The starting design, a 125-residue nanobody (VHH), was modelled against a largely helical patch of a stress-response A/B barrel domain-containing protein from Leifsonia xyli subsp. xyli. All structures and binding effects were computed and would need experimental confirmation. Numbering is sequential along each chain rather than by an antibody scheme.

Target sequence: MTIRHVVMLKLATEDPSERAEQVARIKAGIESLPAVVPEILSFEVGINALFSGENHDVVLIGDFADAEALQRYVDAPAHREIAGYIRTVVRGRSAVDFEL

Starting design: QVQLVESGGGSVQAGGSLRLSCAASGNISSLKKMGWFRQGPGKEREGVASISLRFGITYYTDSVKGRFTISQDNAKNTIYLQMNSLKPEDTAMYFCAGFDSIYGDPDLPSDADYWGRGTQVTVSS

The two are predicted to dock like this:
């Protein structure tokens, strides 16, 4: 069953310039993954446009063939590099993985 | 709490083989991954191999690919590292590590939640 992986990130910084820079880096890093991680069936990254401070700052939405494919994506070296950066700049992460 | 106990270390000549074991006990239902790190004299601890316990997905550092094989026996809550074609540069203290998160990075010691005491592997030329 296809798994839709949805992750929302809240950045730790309260400086709008730092937030914009960090969001851009996260978006670019995540968008580079489909080229090197074949398990990614589709991928979308959204940047929060409204109610900054109240809303989370970034959403990523990916589709995977099944739970094993999602785990392979999580474990992929390219993803781990981006995830390492994300860990240094976020204060909150929420996720939902559901079957389509 | 999780306890990890390694065994199987020892001395071997270059080209030889060793098999390491790591048995997990305690509150092991939290474990998502297990793996092996190693630390040579004067070097930083580095990832060697890991296995996702639910799916059996494996990863290896480049220097051991094709020579080392990680495996699991879920009935015994044990992972193994079969080390073939050993080289002097494989000499290190080998540590078993456990991860509570599916996102635990097997290349980052700081991501490991549990550690064994280590077992020495010495490869002579």
């Amino acid at each position: 069953m296809t798994i839709r992986h949805v992750v929302m990130l809240k950045l730790a910084t309260e400086d709008p310039s730092e937030r914009a820079e960090q969001v851009a880096r996260i978006k670019a890093g995540i968008e580079s993954l489909p080229a090197v991680v074949p398990e990614i069936l589709s991928f979308e990254v959204g940047i929060n446009a409204l109610f900054s401070g109240e809303n989370h700052d970034v959403v990523l939405i990916g589709d995977f063939a099944d739970a094993e494919a999602l785990q392979r994506y999580v474990d992929a070296p390219a993803h781990r590099e981006i995830a390492g950066y994300i860990r240094t700049v976020v204060r909150g992460r929420s996720a939902v993985d559901f079957e389509l | 709490q999780v306890q990890l106990v390694e065994s199987g270390g020892g001395s071997v000549q270059a080209g030889g083989s060793l098999r390491l074991s790591c048995a997990a006990s305690g509150n092991i239902s939290s474990l998502k991954k297990m793996g092996w790190f190693r630390q040579g004299p004067g070097k930083e601890r580095e990832g060697v191999a890991s296995i996702s316990l639910r799916f059996g997905i494996t990863y290896y550092t480049d220097s051991v690919k094709g020579r080392f094989t990680i495996s699991q026996d879920n009935a015994k809550n044990t992972i193994y590292l079969q080390m073939n074609s050993l080289k002097p540069e494989d000499t290190a203290m080998y540590f078993c590590a456990g991860f509570d998160s599916i996102y635990g990075d097997p290349d980052l010691p700081s991501d490991a939640d549990y550690w064994g005491r280590g077992t020495q592997v010495t490869v002579s030329s």

In CDR1 of the binder, Lys33 formed a salt bridge with target Asp75. In CDR2, Phe55 packed against target Ala67, Glu68 and Gln71, and Ile57 against Glu68, Gln71 and Arg72. In CDR3, Ile102 made a backbone hydrogen bond to target Gln71, while Tyr103 rested on target Val74 and the strand residue Arg93, also hydrogen-bonding to the latter. Binder Asp105 and Asp107 formed salt bridges with target Arg80, binder Pro106 lay against it, and binder Asp111 paired with target Arg87. Each round modified the best design so far, termed the baseline.

In round 1, the p.Ile57Met/p.Tyr103Phe/p.Pro106Met variant was predicted to associate far less readily than the baseline. No reliable pose emerged. Phenylalanine lacks the hydroxyl with which Tyr103 could bond to target Arg93, and the methionines replaced a branched CDR2 side chain and a rigid CDR3 proline with flexible ones. Any of these could have contributed.

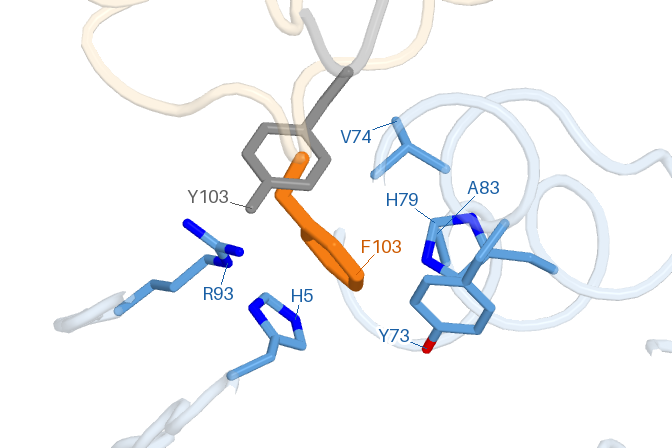
Close-up of p.Tyr103Phe near target His5, Val74 and Arg93, with the old side chain gray, the new one orange and target residues blue. Throughout, dashed lines are the polar contacts of just the one model drawn; the description keeps to bonds found in a majority of the models.

Carrying p.Lys33Val/p.Phe55Trp/p.Ile57Ser, the round 2 design was probably a much weaker binder than the baseline. It could not be placed with confidence. Valine cannot form a salt bridge with target Asp75, while a larger ring at 55 and a small polar residue at 57 may have fitted poorly around target Gln71.

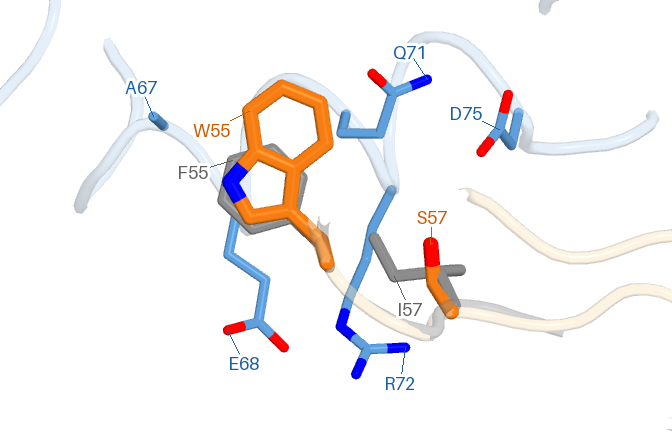
p.Phe55Trp/p.Ile57Ser laid onto the earlier pose, near target Ala67, Glu68, Gln71 and Arg72.

The p.Ile57Val/p.Ser110Gly variant of round 3 was expected to bind less tightly than the baseline. Valine, one carbon shorter than isoleucine, still packed against target Gln71 and Arg72 but no longer reached Glu68, and binder Ser52 gained contact with Gln71. Position 110 in CDR3 had no steady partner before or after.

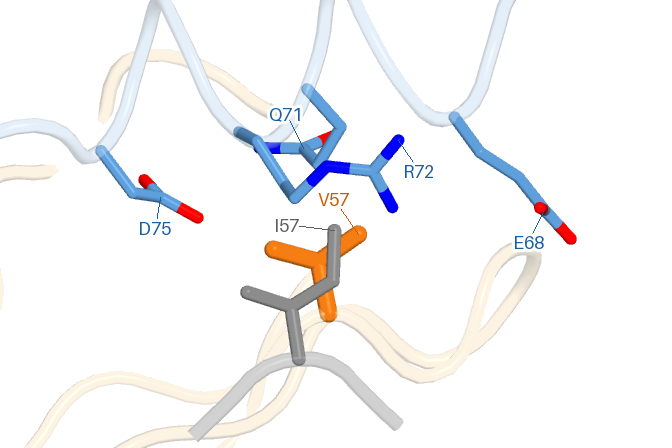
p.Ile57Val beside target Glu68, Gln71, Arg72 and Asp75.

In round 4, p.Ile57Val/p.Ser110Glu was computed to be detrimental to binding. Val57 kept the original contacts and Ser52 again met target Gln71, but binder Phe55 lost its packing on target Glu68 and Gln71. Glu110 found no steady partner. Both valine variants thus gave up some CDR2 packing, suggesting that isoleucine filled this site better, although valine was never tested alone.

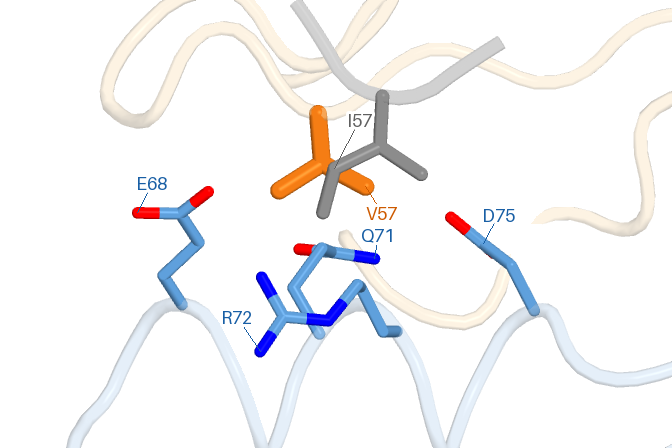
p.Ile57Val of round 4 with target Glu68, Gln71, Arg72 and Asp75.

Round 5 assessed p.Ile102Leu/p.Asp107Gly, and the modelled binder greatly underperformed the baseline. Its placement was uncertain. Leucine could in principle retain the backbone hydrogen bond to target Gln71, whereas glycine removed a carboxylate partner of target Arg80 and may have loosened CDR3.

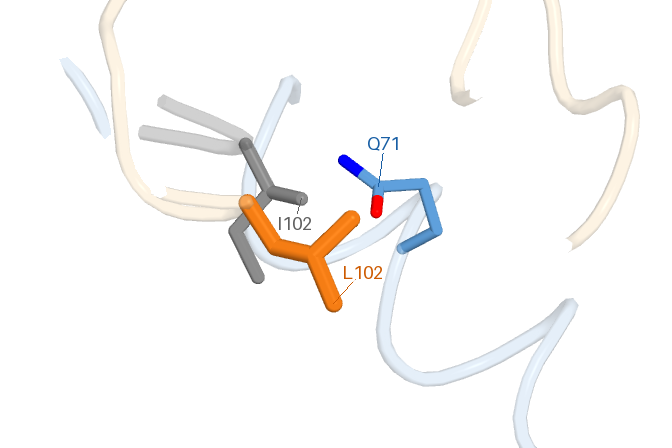
p.Ile102Leu next to target Gln71.

Given p.Asp105Glu/p.Asp107Gln, the round 6 variant was expected to fall far short of the baseline. No dependable complex was obtained. Both aspartates had paired with target Arg80; lengthening them and neutralizing one may have disturbed that arrangement.

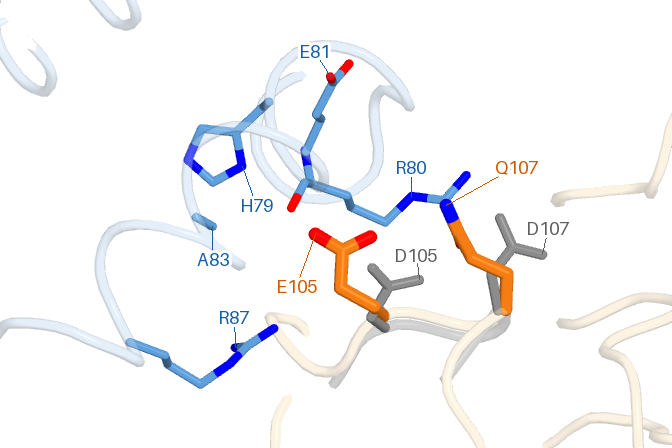
p.Asp105Glu/p.Asp107Gln superposed on the earlier pose, near target Arg80 and Arg87.

In round 7, the p.Phe55Leu/p.Asp107Tyr variant was predicted to associate much less readily than the baseline. The model settled on no trustworthy orientation. Leucine removed the flat ring that had covered target Ala67, Glu68 and Gln71, and tyrosine put a bulky neutral group in place of a charge facing target Arg80.

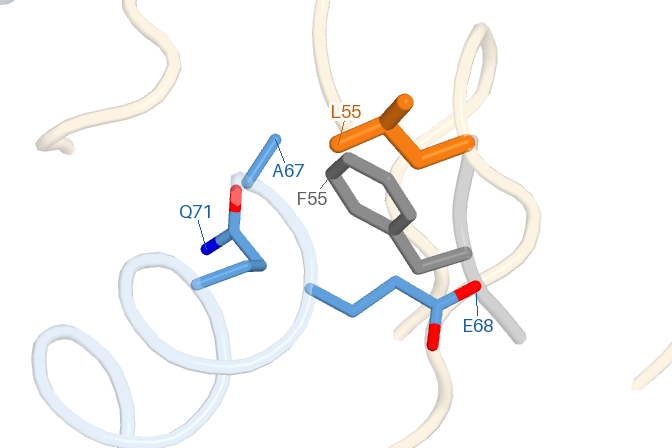
p.Phe55Leu against target Ala67, Glu68 and Gln71.

With p.Asp100Ala/p.Asp107Leu, the round 8 design was probably about as strong a binder as the baseline. Position 100 in CDR3 made no steady contact either way. Leu107 gave up the salt bridge to target Arg80 and Pro106 lost its packing there, while Tyr59 in CDR2 gained a hydrogen bond to target Asp75. The Asp107 bridge therefore appeared dispensable in this context, so its loss alone might not explain rounds 5 to 7. The starting design remained the baseline.

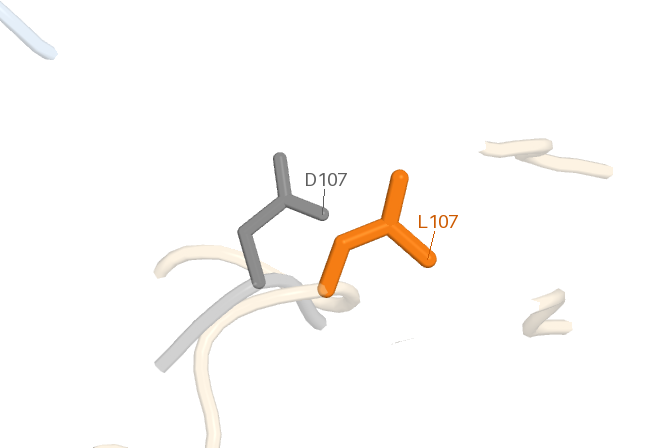
p.Asp107Leu with the old binder laid onto the new pose and no target residue close enough to be drawn.

The p.Phe55Tyr/p.Asp105Ser/p.Leu108Tyr variant of round 9 was expected to bind more tightly than the baseline. Tyr55 preserved the ring packing on target Ala67, Glu68 and Gln71. In CDR3, Tyr108 packed against target Arg87, which leucine had only grazed, plausibly because an aromatic face suits the flat guanidinium group. Ser105 gave up a salt bridge and only brushed target Arg80, Pro106 lost contact with that arginine, and Ile57 lost target Glu68. The individual contributions were not separable, and all three substitutions entered the new baseline.

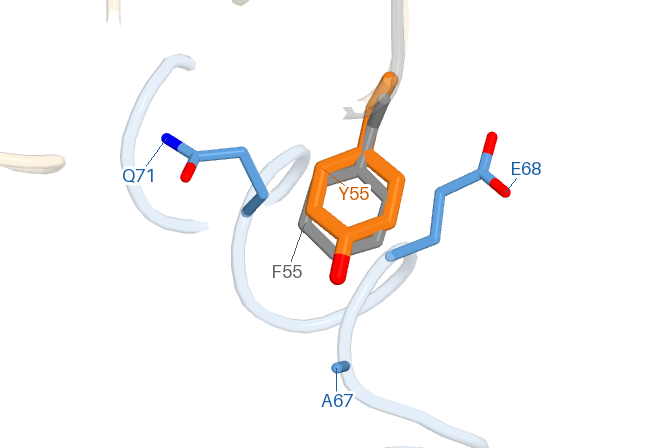
p.Phe55Tyr alongside target Ala67, Glu68 and Gln71.

In round 10, p.Lys33Arg/p.Ser52Asn/p.Tyr108His was computed to be strongly detrimental. No convincing pose was found. Arginine kept the charge facing target Asp75 but altered its shape, asparagine added bulk where Ser52 had skimmed target Gln71, and histidine offered target Arg87 a smaller ring. Conserving charge and aromaticity was apparently not enough.

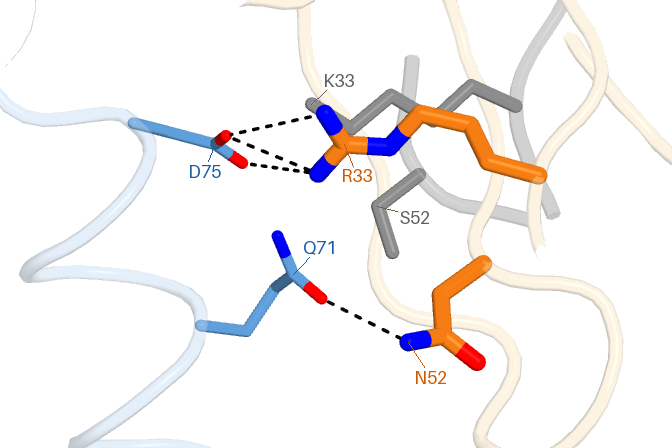
p.Lys33Arg/p.Ser52Asn near target Gln71 and Asp75.

Round 11 assessed p.Tyr59Arg/p.Asp111Glu, and the modelled binder performed far below the baseline. Its binding mode was unresolved. In the baseline, Tyr59 packed against and hydrogen-bonded to target Arg80, so an arginine there may have been repelled. Glutamate lengthened the side chain that had paired with target Arg87.

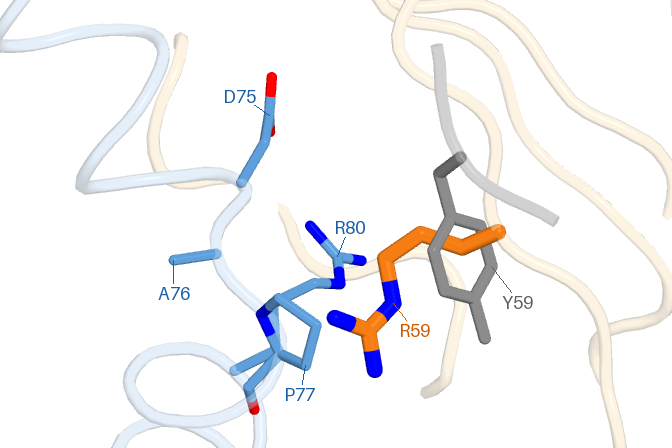
p.Tyr59Arg near target Asp75, Pro77 and Arg80.

Given p.Lys33Asn/p.Tyr108Met, the round 12 variant was expected to trail the baseline by a wide margin. It could not be docked reliably. Short, neutral asparagine cannot reproduce the salt bridge to target Asp75, and methionine has no ring to lay against target Arg87.

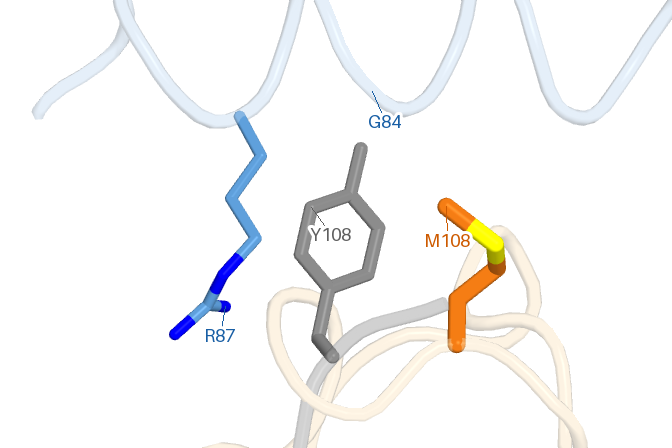
p.Tyr108Met beside target Gly84 and Arg87.

In round 13, the p.Tyr59Ile/p.Ser110Asp variant was predicted to associate far more readily than the baseline. Ile59 lost the hydrogen bond to target Arg80 but packed against both Asp75 and Arg80, suggesting that a compact hydrophobic residue fitted well against their aliphatic portions. Asp110 made no steady contact, whereas serine had lightly touched target Arg87. Its negative charge might still have complemented the nearby arginines, so neither substitution could be credited alone. Both were carried into the new baseline.

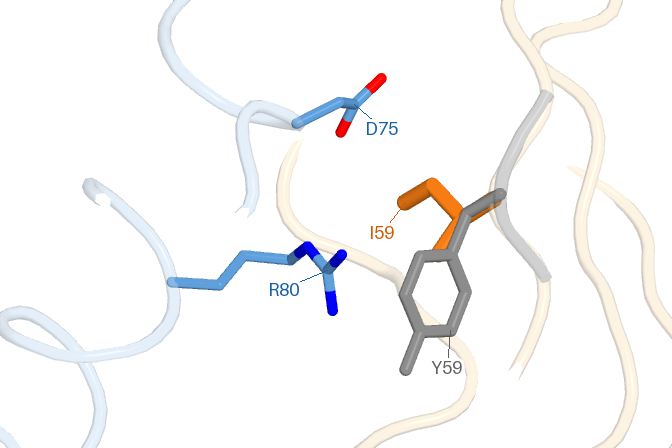
p.Tyr59Ile with target Asp75 and Arg80.

Carrying p.Ile57Asp/p.Ile59Ser/p.Tyr103Ser, the round 14 design was probably a far weaker binder than the baseline. No credible complex formed in the model. Small polar residues replaced Ile57, which now packed against target Gln71, Arg72 and Asp75, along with Ile59 and the Tyr103 ring. Much packing surface was presumably lost, and Asp57 may also have been repelled by target Asp75.

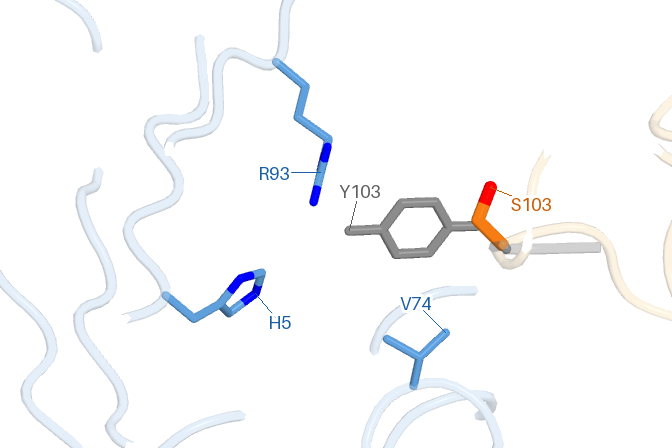
p.Tyr103Ser overlaid on the earlier pose, near target His5, Val74 and Arg93.

The p.Ile102Met/p.Tyr103Leu/p.Gly104Arg variant of round 15 was expected to bind much less tightly than the baseline. Its position on the target was undetermined. Leucine lacks both the ring and the hydroxyl that Tyr103 presented to target Val74 and Arg93. Replacing Gly104, which lay just within reach of target Asp75, may have crowded the loop and, together with Met102, shifted the backbone bond to target Gln71.

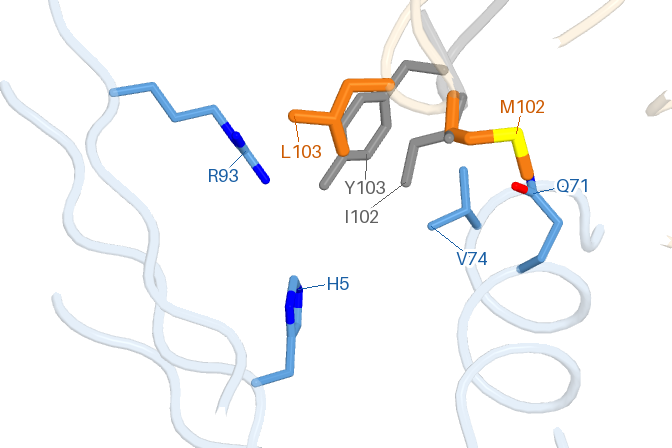
p.Ile102Met/p.Tyr103Leu placed on the earlier pose, near target Gln71, Val74 and Arg93.

In round 16, p.Lys32His/p.Lys33Tyr/p.Ile59Tyr was computed to be highly detrimental. The pose was again unreliable. Lys32 in CDR1 had no steady target contact, but Tyr33 removed the positive charge paired with target Asp75, and Tyr59 reversed one of the round 13 substitutions beside target Asp75 and Arg80.

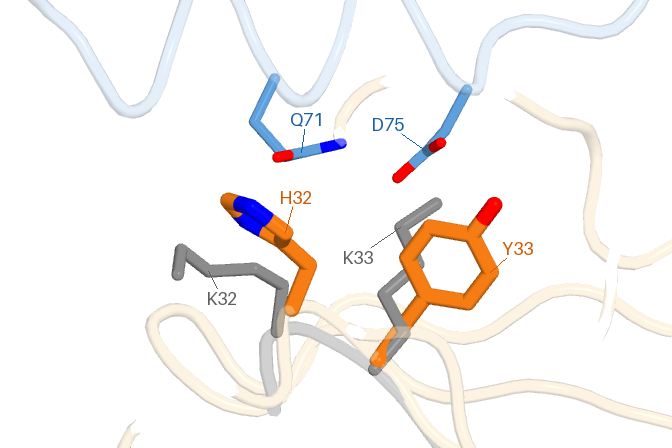
p.Lys32His/p.Lys33Tyr laid over the earlier pose, near target Gln71 and Asp75.

Round 17 assessed p.Tyr103Trp/p.Ser105Asp/p.Asp110Glu, and the modelled binder underperformed the baseline. Trp103 kept the packing on target Val74 and Arg93 and extended it to His5 and His79, but lost the hydrogen bond to Arg93. Asp105 regained its packing and salt bridge with target Arg80, and Glu110 had no steady partner. The lost hydrogen bond may have outweighed these gains, although the contacts did not settle the cause.

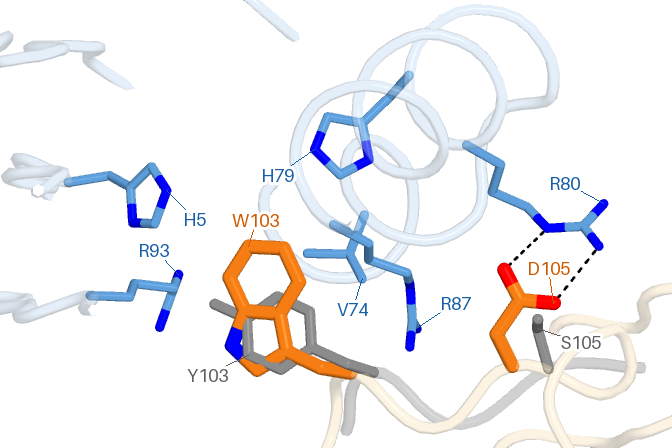
p.Tyr103Trp/p.Ser105Asp among target His5, Val74, His79, Arg80 and Arg93.

The best design overall was that of round 13, which carried p.Phe55Tyr/p.Tyr59Ile/p.Asp105Ser/p.Leu108Tyr/p.Ser110Asp. It was predicted to bind far better than the starting design, with a confidently modelled interface.

Final design: QVQLVESGGGSVQAGGSLRLSCAASGNISSLKKMGWFRQGPGKEREGVASISLRYGITIYTDSVKGRFTISQDNAKNTIYLQMNSLKPEDTAMYFCAGFDSIYGSPDYPDDADYWGRGTQVTVSS

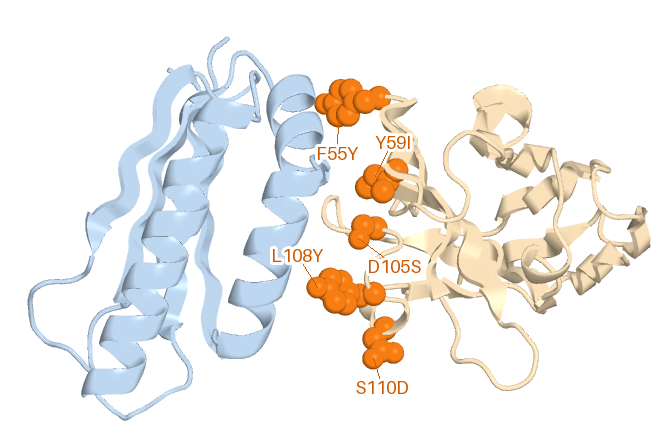
The whole final complex, with the target pale blue, the binder pale orange and side chains that differ from the start as orange spheres.

Overall, the predictions favored a binder that packed closely along the target's helical face and matched its charges at selected points. In CDR1, this meant lysine at 33 opposite target Asp75. In CDR2, it meant a phenylalanine or tyrosine ring at 55 over target Ala67, Glu68 and Gln71, with isoleucines at 57 and 59 spanning target Gln71, Arg72, Asp75 and Arg80. In CDR3, the favored arrangement kept the Ile102 backbone bond to target Gln71, tyrosine at 103 for packing and hydrogen bonding at target Arg93, and Tyr108 and Asp111 against target Arg87. Asp107 still paired with target Arg80, but the salt bridges to that arginine appeared individually replaceable, and the best design held serine at 105 and a non-contacting aspartate at 110.

Because substitutions were always combined, these preferences remained inferences. The predictions argued against replacing Lys33, Ile57 or Tyr103, even conservatively, against giving up the tyrosine at 108, and against placing positive charge beside target Arg80. They also cautioned against assuming that broader packing or an added salt bridge would by itself improve binding.